# Shaping a nanobody against a heavy metal-associated domain

The target is a heavy metal-associated domain-containing protein from Comamonadaceae, possibly a single domain of it. The nanobody is modelled against a site made mostly of strands, together with both ends of the chain.

Target sequence: MKSVILKVEGMSCNGCAERIRAGVVAQPGVQNANVSFDQGQARVLYDQQATDESRLVDAVEKLGFRVVSRTAL

Starting nanobody: QVQLQESGGGLVQAGGSLRLSCTYSGQTSSIYAMGWFRQAPGKERETVATIDILFGATQYADAVKGRFTISRDNAKDTVYLEMNSLKPEDTAVYYCASATLIRDRLEYDNWGQGTQVTVSS

A model of the two together, with the target as the first chain:
């Protein structure tokens, strides 16, 4: 398991954060996610054998948000 | 500021075990990860193990995989390093460090004073 921090633009409220969290957790290989609208961040715990950072970025961007950076932990 | 306090170092025979503890306090909501690092005389400091504070995901240096375990107790704001099957090459000063996010980079910017671990043959 690995974790990544995605910096996300376009979150305007906690409802946007919940849409991102739900969309990301629905992705194959994602075990958990925490999304903060205050910090503009999505923190994602994932199985690196089942998915990768690029697929997680795609999932967020398909919801209508922009990922401006990613930081592996 | 974050304050780190390490304990648990000492002298142990090869094949032995030690458990290091690191208690963190202060502005802890800014901490993203904790790590154990070590530096032997004449060598560069190296990463031993890291842990994501939110999810508990761990990473280990190859040299310690299967022998060392990093863990956390978020209720006690404490991170542990359980060291088993110790070898003389594990002899070093061990440091606890906390990481924050600076300009979208994870940076270990708070360090403990270090605790000596000596493994005799």
């Amino acid at each position: 398991m690995k974790s990544v921090i995605l910096k996300v633009e376009g979150m305007s409220c906690n409802g946007c954060a919940e849409r991102i969290r739900a969309g990301v957790v629905a992705q194959p290989g994602v075990q958990n996610a925490n999304v903060s609208f205050d910090q503009g961040q999505a923190r994602v715990l994932y199985d690196q054998q089942a998915t990768d950072e690029s697929r997680l970025v795609d999932a967020v961007e398909k919801l209508g948000f922009r990922v401006v950076s990613r930081t592996a932990l | 500021q974050v304050q780190l306090q390490e304990s648990g170092g000492g002298l142990v025979q090869a094949g032995g075990s030690l458990r290091l503890s690191c208690t963190y306090s202060g502005q802890t909501s800014s901490i993203y990860a904790m790590g154990w690092f070590r530096q032997a005389p004449g060598k560069e400091r190296e990463t031993v193990a890291t842990i994501d504070i939110l999810f508990g995901a761990t990473q280990y240096a190859d040299a310690v995989k299967g022998r060392f375990t990093i863990s956390r107790d978020n209720a006690k704001d404490t991170v542990y390093l359980e060291m088993n099957s110790l070898k003389p090459e594990d002899t070093a000063v061990y440091y606890c460090a906390s990481a924050t996010l600076i300009r979208d980079r994870l940076e270990y910017d708070n360090w403990g004073q270090g605790t000596q671990v000596t493994v005799s043959s």

All structures here are computed, and outcomes reflect predicted interface scores rather than measured affinities.

Target residues are always marked as such; all others belong to the nanobody. At the start, Y32 in CDR1 touches target I5, Q41 and R43. In CDR2, D52 forms a salt bridge with target R43, L54 lies against target N34 and R43, and F55 covers target N32, A33, R43, V44 and L45. In CDR3, L101 rests on target I5 and T71, D104 meets target K7, S69 and T71, and L106 touches target L73.

Each step mutates the template, meaning the best design so far.

## Aromatic and leucine contacts across the loops

Step 1. What happens with Y32L, L101R and L106Y?

Result: The variant is far inferior by the score and has no reliable placement on the target. Leucine cannot make Y32's hydrogen bond to target Q41, and arginine brings charge to a position beside target I5, but no single mutation can be blamed.

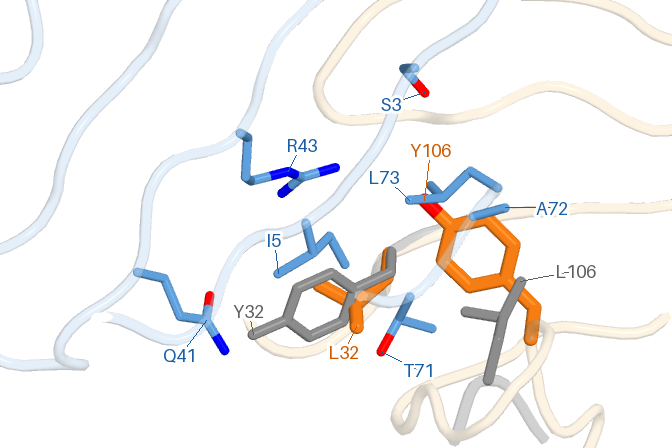
Y32L and L106Y overlaid on the template's pose near target I5, Q41 and L73, with old side chains gray, new ones orange and target residues blue. Each close-up shows one of several predicted models, with close polar atoms joined by dashes; some don't hold up in repeat predictions, and the text doesn't count them.

Step 2. How do L54I, F55G and L101Y fare?

Result: Predicted affinity decreases sharply, and the binding geometry becomes uncertain. Glycine removes the ring that covers target V44, L45 and their neighbors, a plausible cause that this combination does not isolate.

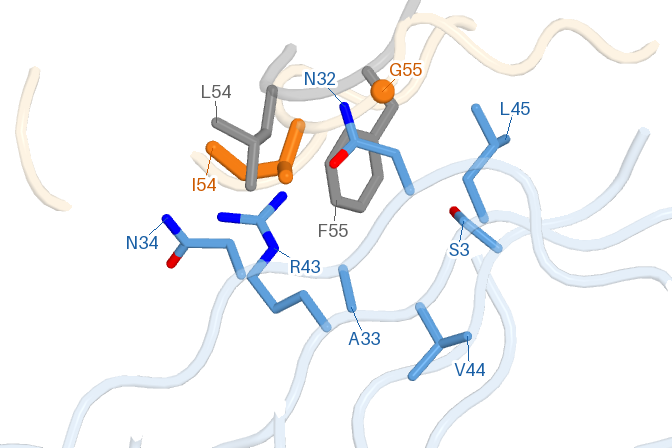
F55G and L54I overlaid on the template's pose near target N34, R43, V44 and L45.

Step 3. What about Y32L, L54Q and F55S?

Result: This design comes out far behind in the prediction, without a dependable complex. Both aromatic rings that touched target R43 are gone and CDR2 is more polar, which may leave too little packing.

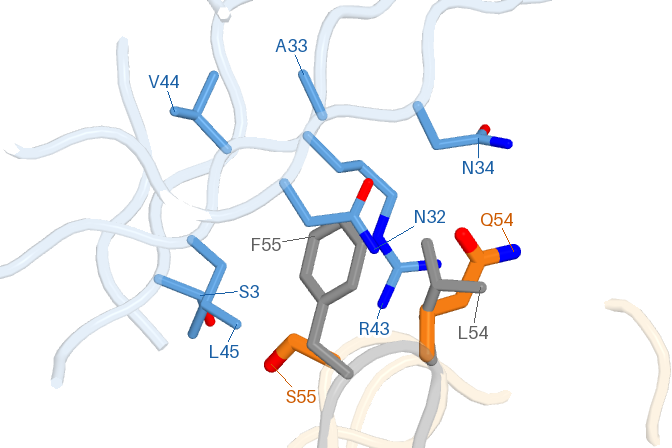
F55S and L54Q overlaid on the template's pose near target N32, N34, R43 and L45.

## CDR2 beside target N34 and R43

Step 4. What does L54W do alone?

Result: It is inferior by the score. Tryptophan keeps leucine's contact with target R43 but loses target N34, suggesting that the bulky ring fits this spot less well.

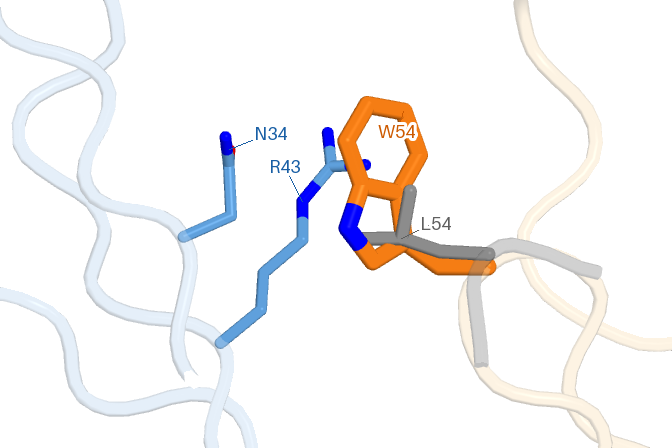
L54W beside target N34 and R43.

Step 5. How do L54F, F55E and L106K compare with the template?

Result: They come out far behind, with no convincing predicted arrangement. Charged side chains replace the nonpolar ones lying on target L45 and L73, which probably suits those surfaces poorly.

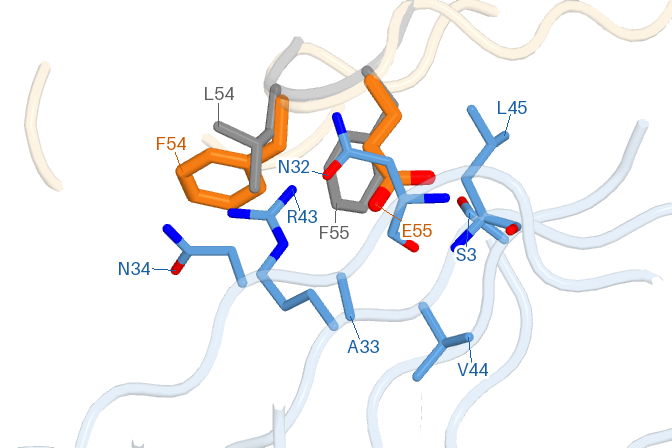
F55E and L54F overlaid on the template's pose near target N34, R43 and L45.

Step 6. What follows from D52E, L54Y and F55S?

Result: Predicted affinity decreases greatly, and the nanobody cannot be placed reliably. Lengthening D52 could disturb its bonds to target S3 and R43, though added bulk at 54 or the missing ring at 55 could equally matter.

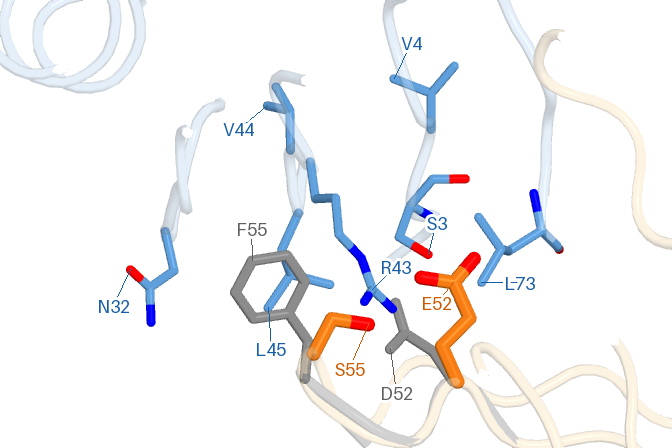
F55S and D52E overlaid on the template's pose near target S3, R43, L45 and L73.

Step 7. What does L54E do alone?

Result: Predicted affinity increases, and this design becomes the template. Glutamate still lies against target N34 and R43, but adds a hydrogen bond to the former and a salt bridge to the latter. Its carboxylate likely suits these polar partners better than leucine does. Elsewhere, A57 gains contact with target K2, while Y32 stops packing against target R43.

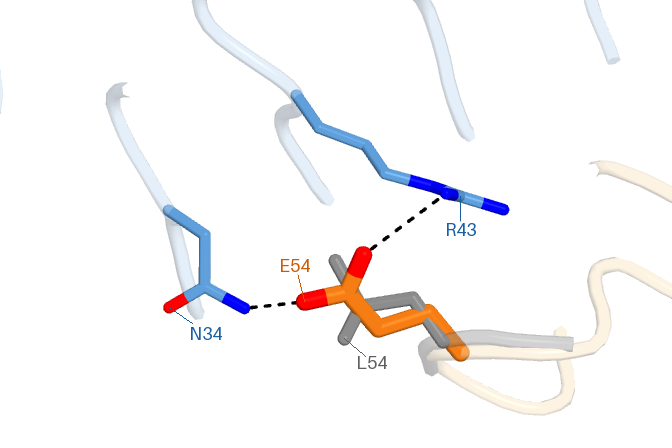
L54E beside target N34 and R43.

## Around the target's first strand

Step 8. How does L101D fare?

Result: It comes out behind in the prediction. Leucine rests on target I5 and T71, whereas aspartate makes no lasting contact, probably being too polar for that patch. I102 takes up those contacts, but D104 loses its links to target K7 and S69.

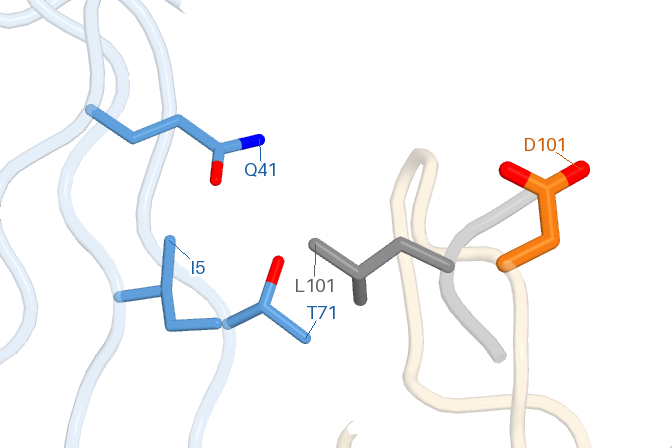
L101D near target I5, Q41 and T71.

Step 9. What is the effect of Y32V?

Result: The score is about level, so the template stays. Valine keeps the contact with target I5 and a backbone hydrogen bond to target R43. Tyrosine's hydrogen bond to target Q41 disappears, apparently at little cost.

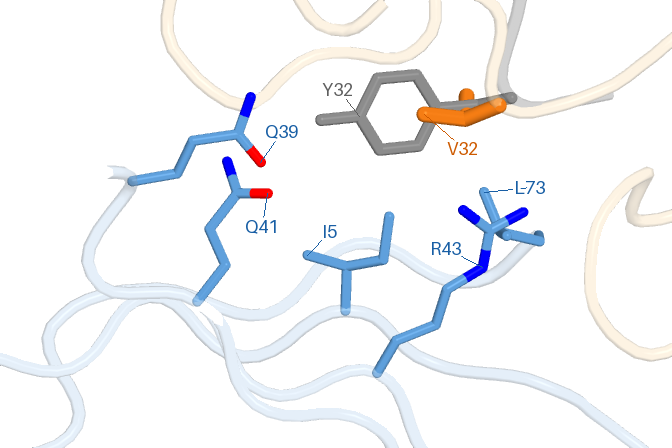
Y32V near target I5, Q41 and R43.

Step 10. What do I53L, A57L and T100S do together?

Result: Predicted affinity is essentially unchanged, and none is kept. L57 extends alanine's contact with target K2 to target M1 and L45, position 53 loses a glancing touch on target R43, and position 100 still has no stable contact. Q59 gains a hydrogen bond to the backbone of target L73, but D52 loses its salt bridge, so gains and losses may cancel.

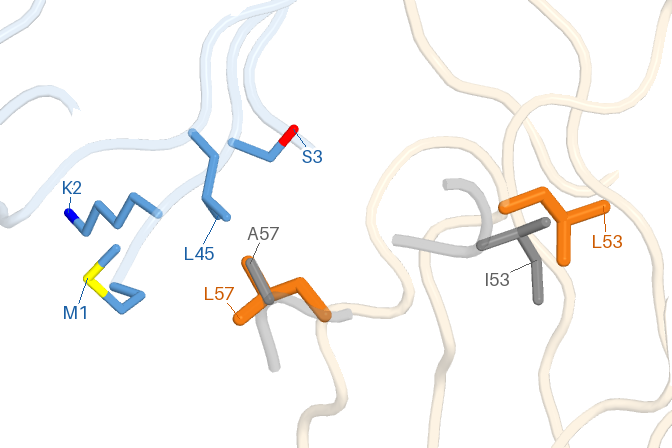
A57L and I53L with target M1, K2, S3 and L45.

Step 11. Where do T58A, A99G and R103G leave the design?

Result: It is superior by the score, and all three enter the template. R103 has no lasting contact, whereas G103 makes a backbone hydrogen bond to target K7, perhaps because glycine lets the loop bend. Position 58 still only grazes target M1, and position 99 stays off the interface. Q59 gains a hydrogen bond to the backbone of target M1, while D104 loses its salt bridge to target K7. The credit belongs to the set.

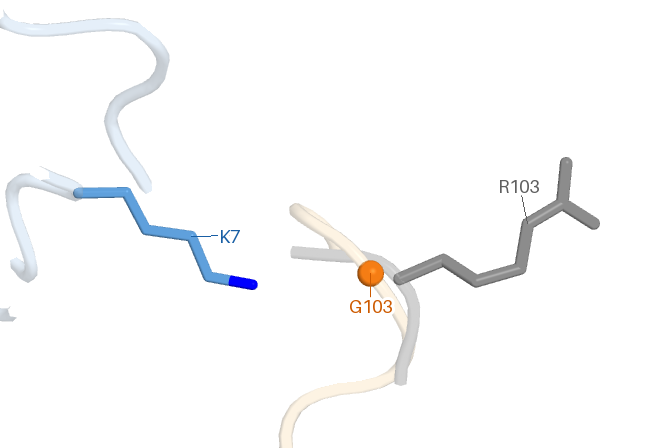
R103G beside target K7.

## CDR3 near the target's tail, with CDR1 and CDR2

Step 12. What happens with Y32G, F55M and L106D?

Result: The variant is far inferior by the score and yields no trustworthy complex. Side chains that meet target I5, L45 and L73 change at once, plausibly eroding nonpolar contact across the site.

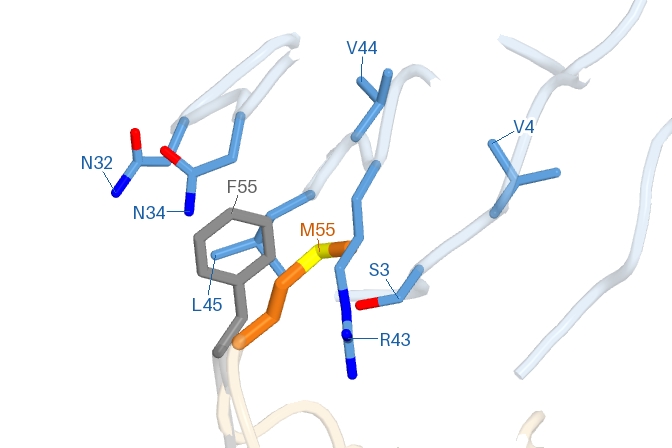
F55M overlaid on the template's pose near target N32, R43, V44 and L45.

Step 13. How do Y32R, G103S and D104G fare?

Result: Predicted affinity decreases. R32 keeps target I5 and hydrogen bonds to target Q39 instead of Q41, but puts positive charge near target R43. S103 loses the backbone bond to target K7, and G104 loses target S69 while keeping its backbone bond to target T71. Repulsion and lost contacts may both contribute.

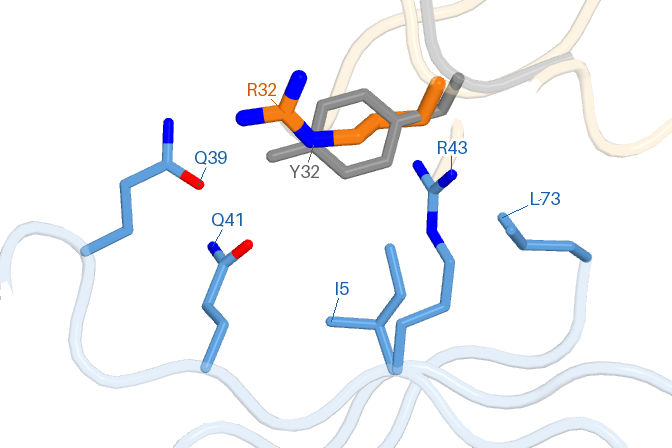
Y32R near target I5, Q39, Q41 and R43.

Step 14. What about Y32L, F55V and D104F?

Result: They come out far behind in the prediction, with the pose unresolved. Valine may be too small to cover F55's patch, and a ring at 104 may crowd target S69.

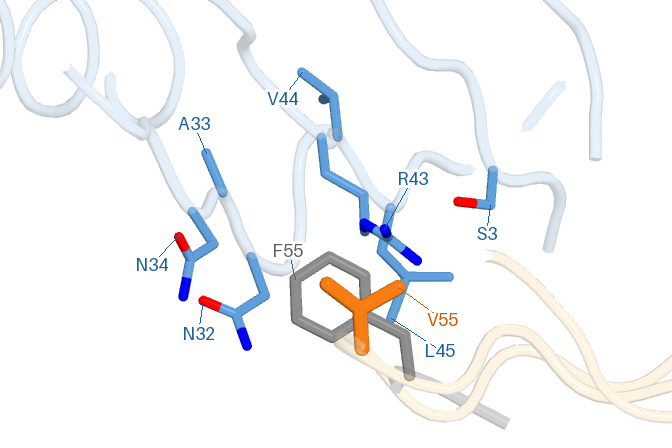
F55V near target N32, A33, V44 and L45.

Step 15. What follows from F55L, D104E and L106W?

Result: Predicted affinity decreases steeply, and no reliable geometry emerges. Each position keeps its nonpolar or acidic character, so shape seems to matter, although there are no new contacts to show where.

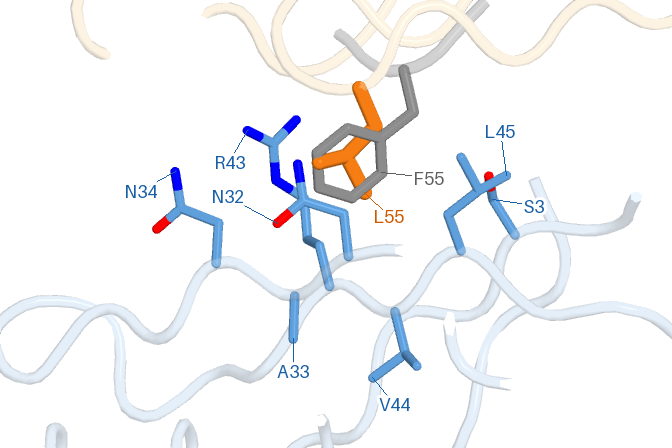
F55L near target N34, R43, V44 and L45.

Step 16. What does L106G do alone?

Result: It is far inferior by the score, leaving the nanobody's placement uncertain. Glycine removes the side chain resting on target L73. That leucine may anchor the target's tail, support the shape of CDR3, or both.

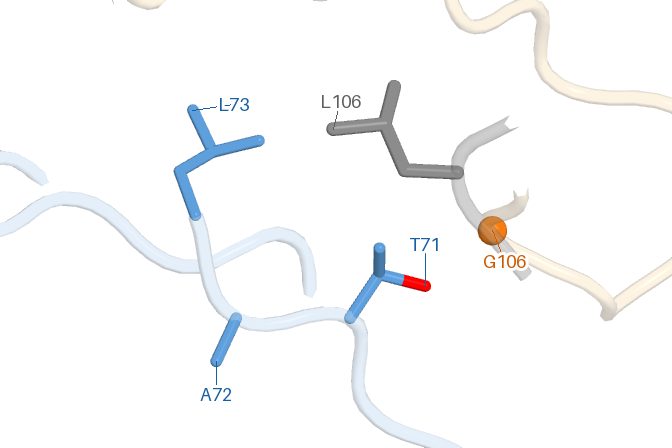
L106G near target T71, A72 and L73.

Step 17. What is the effect of G103D?

Result: It roughly ties in the prediction, and glycine stays. Aspartate loses the backbone bond to target K7, but D104 regains its salt bridge to that lysine and Y32 settles against target Q41, which may compensate.

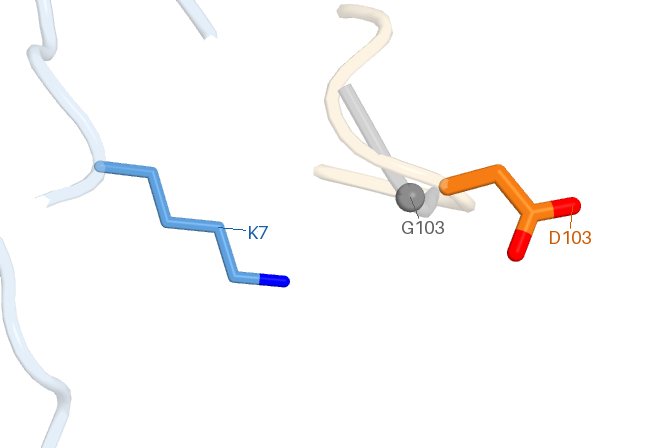
G103D beside target K7.

## The whole interface

The best design is the template from step 11, carrying L54E, T58A, A99G and R103G. It is far superior to the start by the score, and its interface is confidently predicted.

Final nanobody: QVQLQESGGGLVQAGGSLRLSCTYSGQTSSIYAMGWFRQAPGKERETVATIDIEFGAAQYADAVKGRFTISRDNAKDTVYLEMNSLKPEDTAVYYCASGTLIGDRLEYDNWGQGTQVTVSS

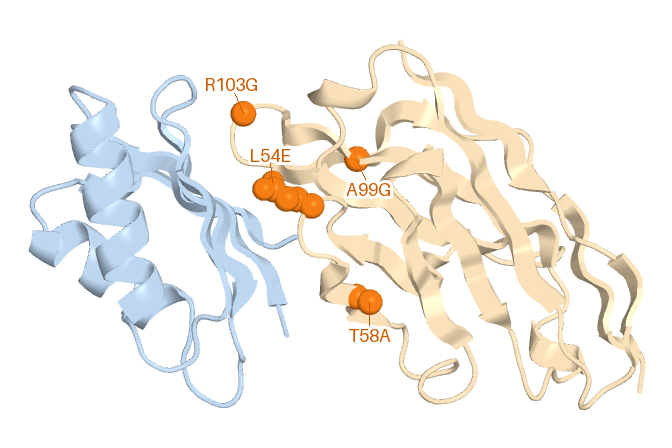
The final complex, with the target pale blue, the nanobody pale orange and side chains that differ from the start as orange spheres.

The predictions favor acidic side chains around target R43, especially glutamate at 54, which also bonds to target N34. They favor leucine at 101 against target I5 and T71, and at 106 against target L73. The broad ring of F55 also appears important: every variant lacking it falls far behind, though none changes it alone. Position 32 accepts tyrosine or valine against target I5, and position 103 accepts glycine or aspartate, with CDR3 reaching target K7 either way.

The predictions argue against tryptophan at 54, aspartate at 101 and especially glycine at 106. With less certainty, they also discourage replacing F55 or placing positive charge beside target R43.